Target, a minor tail protein (possibly a single domain of it): MAEPTNPVEIESRIRDVVSYIAKGSAVVRNARDEYLAAKRKYQLALATKRQECSGSRSDREDMALIANAELWEQMDTSEVTMKYAQDKKDDLEKELSGLQTSARLIMQEYNVSGR

Starting binder, a 74-residue minibinder: DDEKKELLEKAKEEGEKYIDAVKNSDDILEVIDAFFDFVEALVKLAASGMYKATKKILNETEGAVEEILKEDDQ

Predicted starting complex, target first:
């Protein structure tokens, strides 16, 4: 770029960035909602199975875990997906913060040199 | 199950679009949009119970993205 971005272009770019952050927040919230639903389903299935089993507390817990391994995998996958989305969103926000800093530096140079 | 098959194909498609955006796009907002479209497809796939496919697509897509970013550093 041979020339600093003028204030109107900077404002438009920041508005676009804010719009994409809002989209990302909605996506992460949906991922969190799906994880919490899978967690609730797993916890209920685990508790139900423990009440059906006989034996020591340790034996009942082991039997319940084995019986619900598939629901655990579904919950685990939803959690991994949610954390992936959140971690990447955090990384993108760091990059966007860097763009905001660069925009401020360009505005400072523009004001000094273009007056 | 036609619904699960459609979700699987959508997640693969969005993963490829995200990879292409990382490789070819000069616009970070286009990359961000492609990323969130991919995550949305992954969330729907995970919600359908296809946990093995979800983890596979996530890992393969992120692996491809990481390899692309690694090459750019060289």
């Amino acid at each position: 770029m041979a020339e600093p971005t003028n204030p109107v272009e900077i404002e438009s770019r920041i508005r676009d960035v804010v719009s994409y952050i809002a989209k990302g927040s909605a996506v992460v919230r949906n991922a969190r909602d799906e994880y919490l639903a899978a967690k609730r389903k797993y916890q209920l299935a685990l508790a139900t199975k423990r009440q059906e089993c006989s034996g020591s507390r340790s034996d009942r817990e082991d039997m319940a875990l084995i019986a619900n391994a598939e629901l655990w995998e579904q919950m685990d996958t939803s959690e991994v997906t949610m954390k992936y989305a959140q971690d990447k969103k955090d990384d993108l926000e760091k990059e966007l913060s860097g763009l905001q800093t660069s925009a401020r530096l360009i505005m400072q140079e523009y004001n000094v040199s273009g007056r | 199950d036609d619904e699960k098959k459609e979700l699987l194909e959508k997640a693969k498609e969005e993963g490829e679009k995200y990879i292409d955006a990382v490789k070819n796009s000069d616009d970070i907002l286009e990359v961000i949009d492609a990323f969130f479209d991919f995550v949305e497809a992954l969330v729907k796939l995970a919600a359908s119970g296809m946990y093995k496919a979800t983890k596979k697509i996530l890992n393969e897509t992120e692996g491809a993205v990481e390899e692309i970013l690694k090459e750019d550093d060289q």

The site is a helical surface on which charged residues surround nonpolar and aromatic ones. The binder's second helix runs from target R13 and Y20, past K23, V27 and L92, to A31 and E34. Its third helix lies along the target stretch from E70 to Y84. All structures here are modelled, and each effect on binding is a judgment computed from the modelled interface, not a measurement. Each design is built on the best so far, the incumbent, and compared with it.

The first design, Y51→L, scores far below the starting binder. Binder Y51, on the third helix, lies against target E70, E73, Q74 and T77, and with leucine in its place the model cannot position the binder reliably. A broad ring with a polar tip probably suits this hydrophilic patch better than a branched hydrocarbon does.

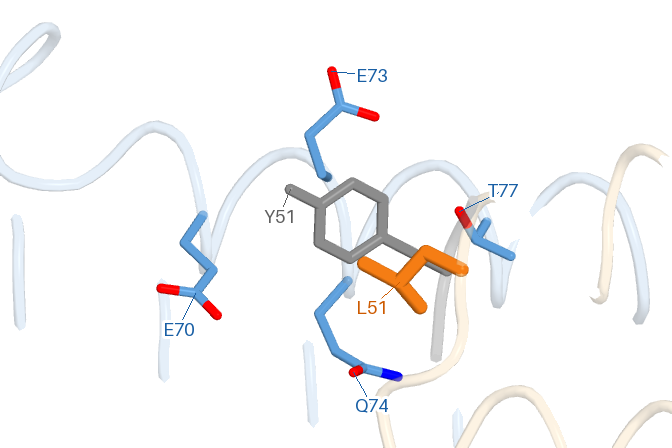
Y51→L beside target E70, E73, Q74 and T77, with the old side chain gray, the new one orange and target residues blue. In every panel, a dashed line is a polar contact in that particular model; a bond that most other predictions lack is treated as absent in the text.

D33→G leaves the score essentially level. On the second helix, binder D33 rests on target Y20 and forms a salt bridge with K23, whereas glycine only grazes Y20. Binder D37 also pairs with that lysine, which may make D33 dispensable. The starting binder remains the incumbent.

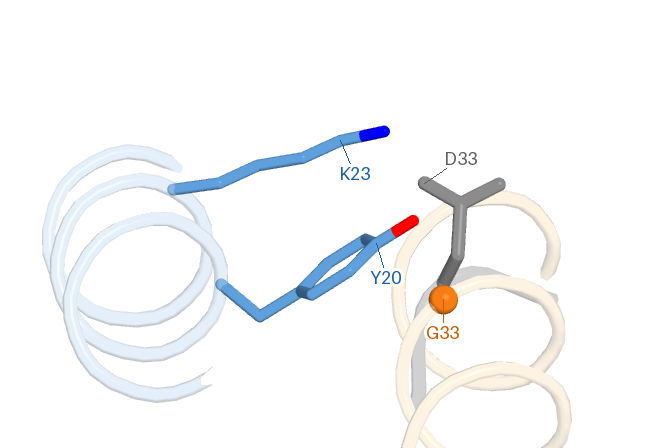
D33→G with target Y20 and K23.

K55→L is predicted to bind worse. Binder K55 reaches from the third helix to form salt bridges with target E73 and D76 while leaning on T77. Leucine keeps T77 and adds V80, but the extra nonpolar contact apparently does not repay the lost charge pairing, so lysine stays.

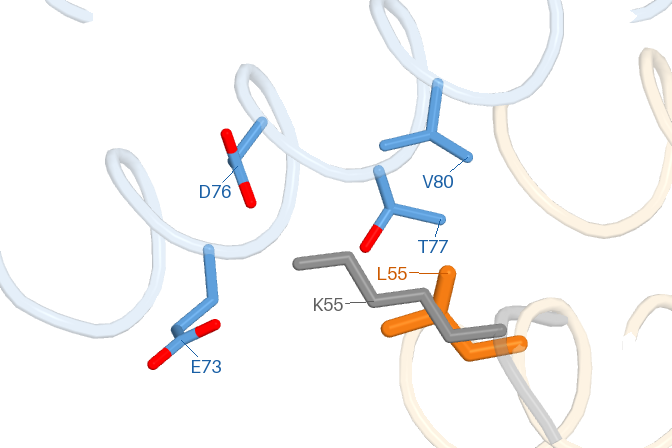
K55→L among target E73, D76, T77 and V80.

Y18→D is disfavored by the calculation. Binder Y18 belongs to the first helix and just brushes target Y84. Aspartate makes no lasting target contact, although binder I28 picks up target L99. These small changes hardly explain the result; the tyrosine may help hold the binder's own helices together.

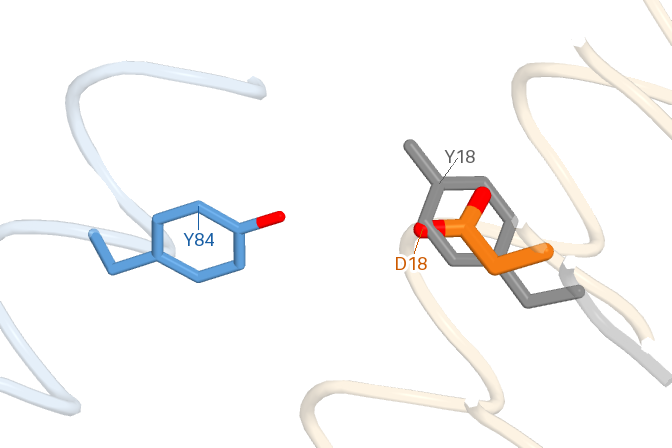
Y18→D near target Y84.

I32→F gives a predicted gain and becomes the incumbent. Isoleucine at this second-helix position touches target Y20 and L92. Phenylalanine gives up Y20, keeps L92 and extends to K88 and D91. Its flat ring plausibly covers both the leucine and the carbon portions of the charged side chains nearby.

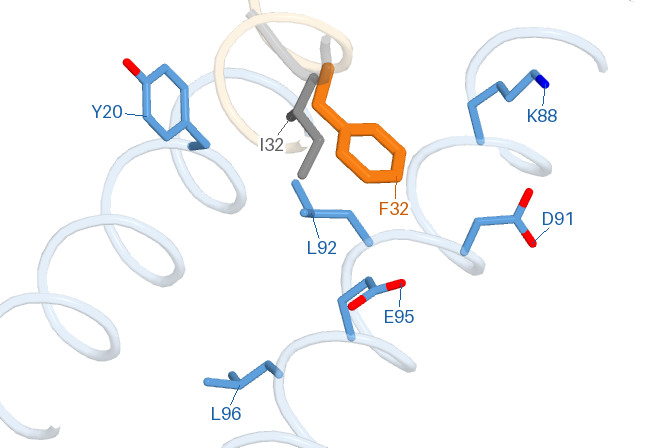
I32→F with target Y20, K88, D91, L92, E95 and L96.

With A47→M, the design falls far below the incumbent. Alanine and methionine, near the end of the binder's second helix, both touch target E34, so the contacts do not account for the drop. One possibility is that the helices approach too closely here to admit a long side chain.

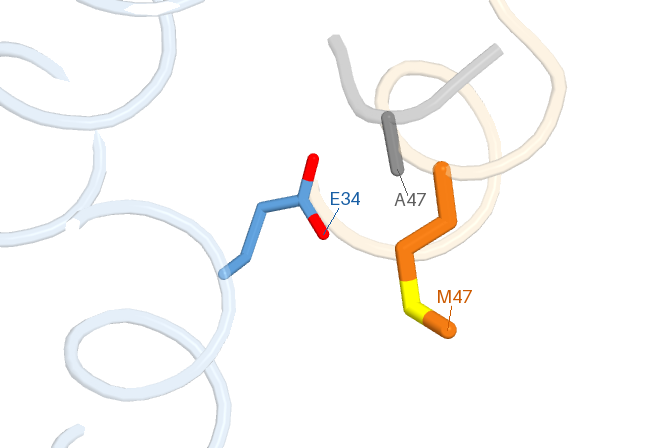
A47→M beside target E34.

V43→T is favored by the calculation and is carried forward. Binder residue 43, also on the second helix, meets target A31 and E34 both before and after, so no new contact explains the gain. Threonine has nearly the shape of valine with a hydroxyl replacing a methyl, which may be more comfortable beside a glutamate.

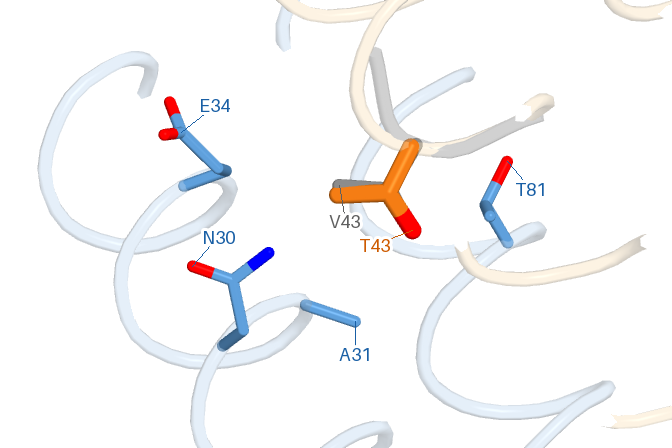
V43→T with target N30, A31, E34 and T81.

F35→V + L69→E scores above the incumbent and replaces it. In the binder's second helix, F35 contacts target Y84, A85 and K88, and the smaller valine retains Y84 and K88. The neighbors adjust: binder I28 and F32 reach target E95, binder F36 trades target V27 for K88, and binder L42 leaves target Y84. Position 69, on the third helix, has no persistent target contact in either form. Less bulk may let the second helix settle differently, or the glutamate may benefit the binder itself; neither edit can be credited alone.

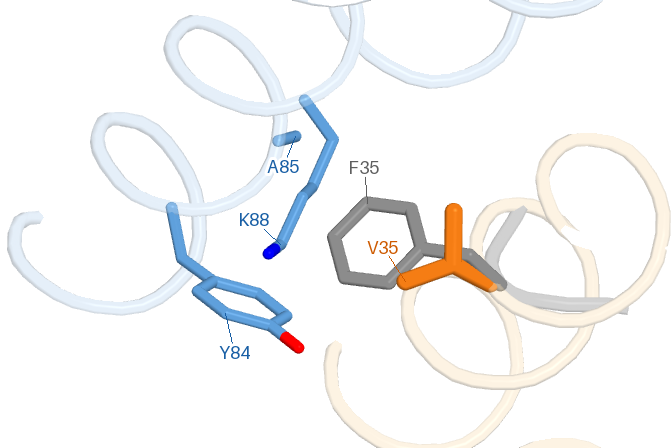
F35→V with target Y84, A85 and K88.

T43→R makes no appreciable difference to the score. Arginine preserves the contacts with target A31 and E34 and adds N30, but forms no salt bridge with the glutamate. The position seems to have room for a long polar side chain without rewarding it, and threonine is retained.

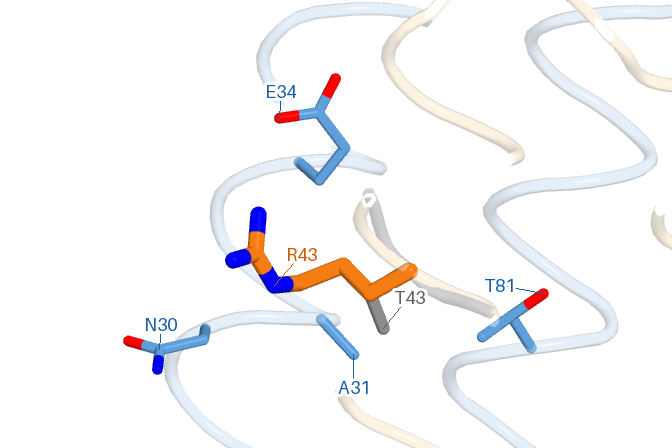
T43→R with target N30, A31, E34 and T81.

F32→N is inferior by the score. In the incumbent, the binder's ring spans target D91, L92 and E95, while asparagine touches only L92. Binder F36 regains target V27, but that seems poor compensation for placing a small amide against a leucine.

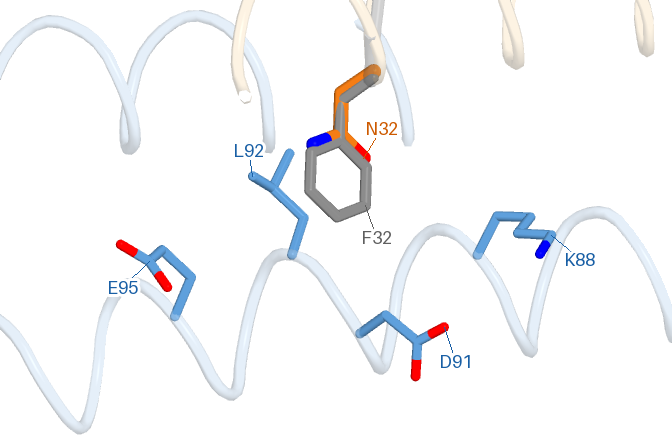
F32→N with target K88, D91, L92 and E95.

F32→R likewise brings a predicted loss. Arginine keeps target L92 and forms a salt bridge with E95, but lets go of D91. Binder I28 loses target E95, and binder F36 again meets target V27. Length and complementary charge appear not to substitute for the aromatic face, so F32 stays.

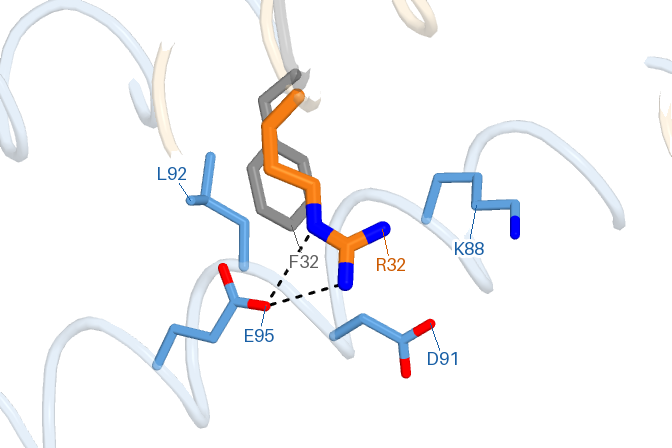
F32→R with target K88, D91, L92 and E95.

D27→K + Y51→H scores below the incumbent. Binder D27, in the loop before the second helix, forms a salt bridge with target R13; lysine carries the same charge as that arginine and finds no stable partner. Binder L29 also loses R13, while I28 and F36 gain target M1 and V27, respectively. At binder position 51, histidine preserves tyrosine's hydrogen bond to target E70 and its contacts with E73, Q74 and T77, but no longer packs against E70. Either the charge reversal or the smaller ring could be responsible.

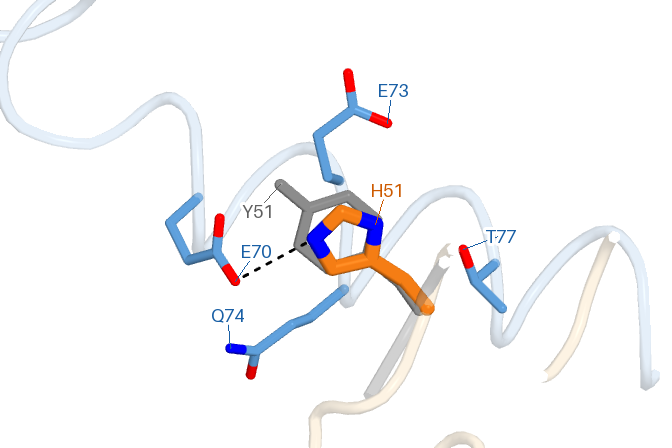
Y51→H with target E70, E73, Q74 and T77.

E62→M is predicted to bind about as well as the incumbent. Binder E62, on the third helix, lies against target Y84, hydrogen bonds to it and forms a salt bridge with K88. Methionine keeps only the packing. Binder Y18 now packs against and hydrogen bonds to target Y84, as binder F38 and V39 withdraw from it. Binder F32 gains target K88, and binder I28 loses target E95. The exchanges may roughly cancel, and the edit is not kept.

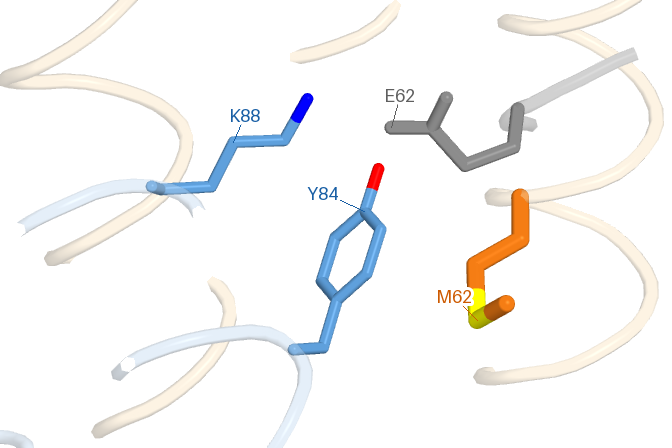
E62→M beside target Y84 and K88.

L29→G + Y51→H is disfavored. Binder L29, early in the second helix, nestles among target R13, D16, V17 and Y20, of which glycine merely skims Y20. Histidine again hydrogen bonds to target E70, but packs against only E73 and T77. The binder's D27 loses its bridge to target R13, and its A47 leaves target E34. New contacts from binder F36, L42 and the A46 backbone, to target V27, Y84 and Q74 respectively, do not rescue the design. Removing the leucine is a plausible cost, but both designs containing H51 score lower, so the cause remains unresolved.

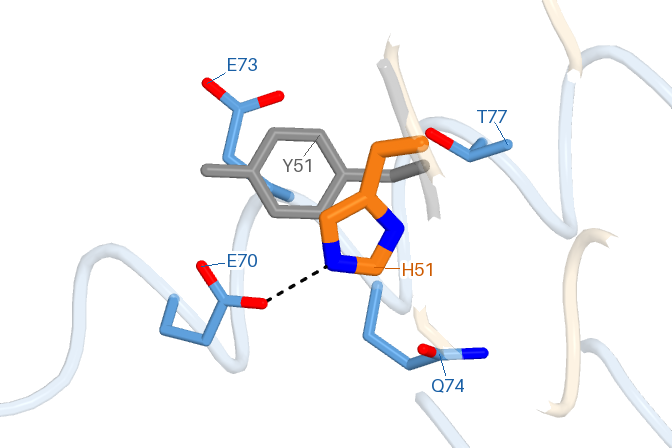
Y51→H, from the design that includes L29→G, with target E70, E73, Q74 and T77.

K55→L, made on the present incumbent, leaves the score about unchanged. As before, leucine touches target T77 and V80. The lysine it replaces, however, now bridges to target D76 without E73, so there may be less to lose. The same edit can have different effects in different backgrounds. K55 is retained.

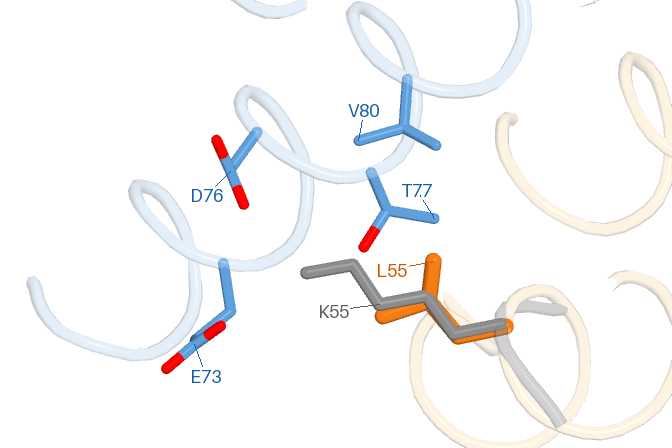
K55→L with target E73, D76, T77 and V80.

V39→M + L42→Y produces a large predicted loss. Both positions are in the middle of the binder's second helix. Valine fits among target V27, Y84 and A85, and methionine misses V27; tyrosine presses on target T81, which leucine scarcely reaches. Further away, binder V35 loses target Y84, and binder Y51 loses both target T77 and its hydrogen bond to E70. Together, the larger side chains may wedge the surfaces apart.

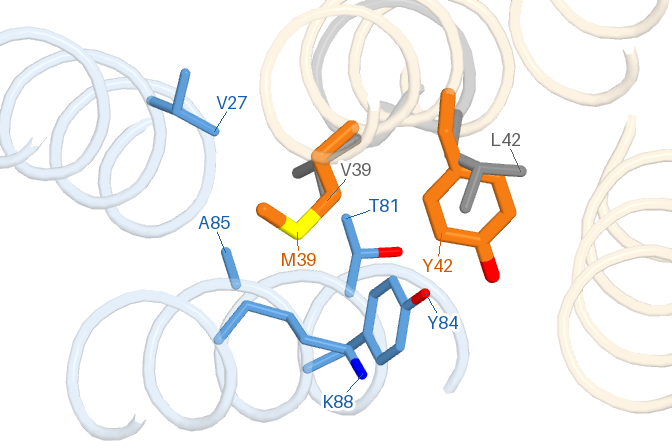
V39→M + L42→Y with target V27, T81, Y84, A85 and K88.

L58→Q + E62→Y scores on a par with the incumbent. On the binder's third helix, L58 rests on target Y84, whereas glutamine touches V80 and hydrogen bonds to T81 and the backbone of T77. Tyrosine at 62 packs against target V80 and Y84 but forfeits glutamate's hydrogen bond and salt bridge. The surrounding contacts shift as they did with E62→M, including binder Y18 engaging target Y84. The new hydrogen bonds may only repay what is surrendered, and the incumbent stands.

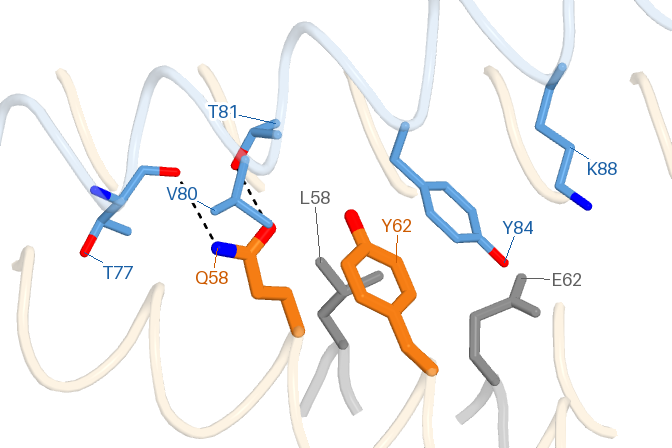
L58→Q + E62→Y with target T77, V80, T81, Y84 and K88.

F32→I + V39→I is predicted to bind worse. Isoleucine at binder position 32 holds target L92 but not D91 or E95, while at 39 it keeps valine's partners and adds target K88. Binder F36 and E40 gain target V27, but binder I28, L29 and F36 lose target E95, V17 and K23, respectively. The earlier results make the missing ring a likely cause, though V39→I is not tested alone.

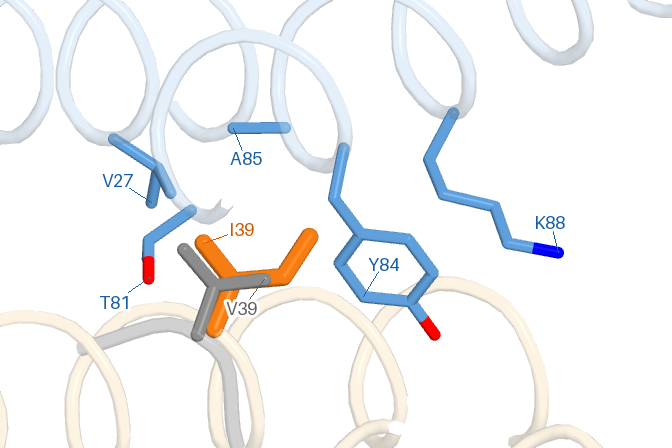
V39→I with target V27, T81, Y84, A85 and K88.

The best design overall carries I32→F + F35→V + V43→T + L69→E. It scores far above the starting binder, and its interface is modelled with confidence.

Final binder: DDEKKELLEKAKEEGEKYIDAVKNSDDILEVFDAVFDFVEALTKLAASGMYKATKKILNETEGAVEEIEKEDDQ

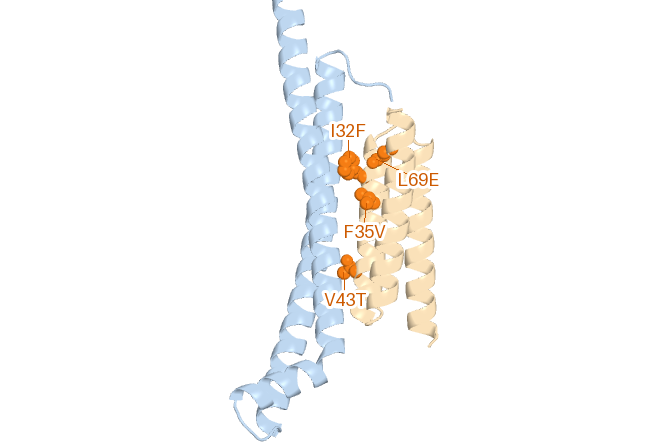
The whole final complex, with the target pale blue, the binder pale orange and side chains that differ from the start as orange spheres.

The predictions favor a binder with aromatic side chains at 32 and 51: phenylalanine over target D91, L92 and E95, and tyrosine along target E70 to T77. Between them, binder F36 covers target K23, G24 and L92, and compact residues face the target: valine at 39, threonine at 43, alanine at 47 and valine at 35, the last favored only in combination with E69. Binder L29 against target V17 and Y20, and D27 opposite target R13, are worth keeping, though neither was changed alone, and so is binder Y18 despite its slight contact. Binder positions 33, 58 and 62 tolerate the replacements tried, while the value of K55 depends on context. The calculations argue against losing the ring at 32, and most strongly against leucine at 51, methionine at 47, and enlarging 39 and 42 together.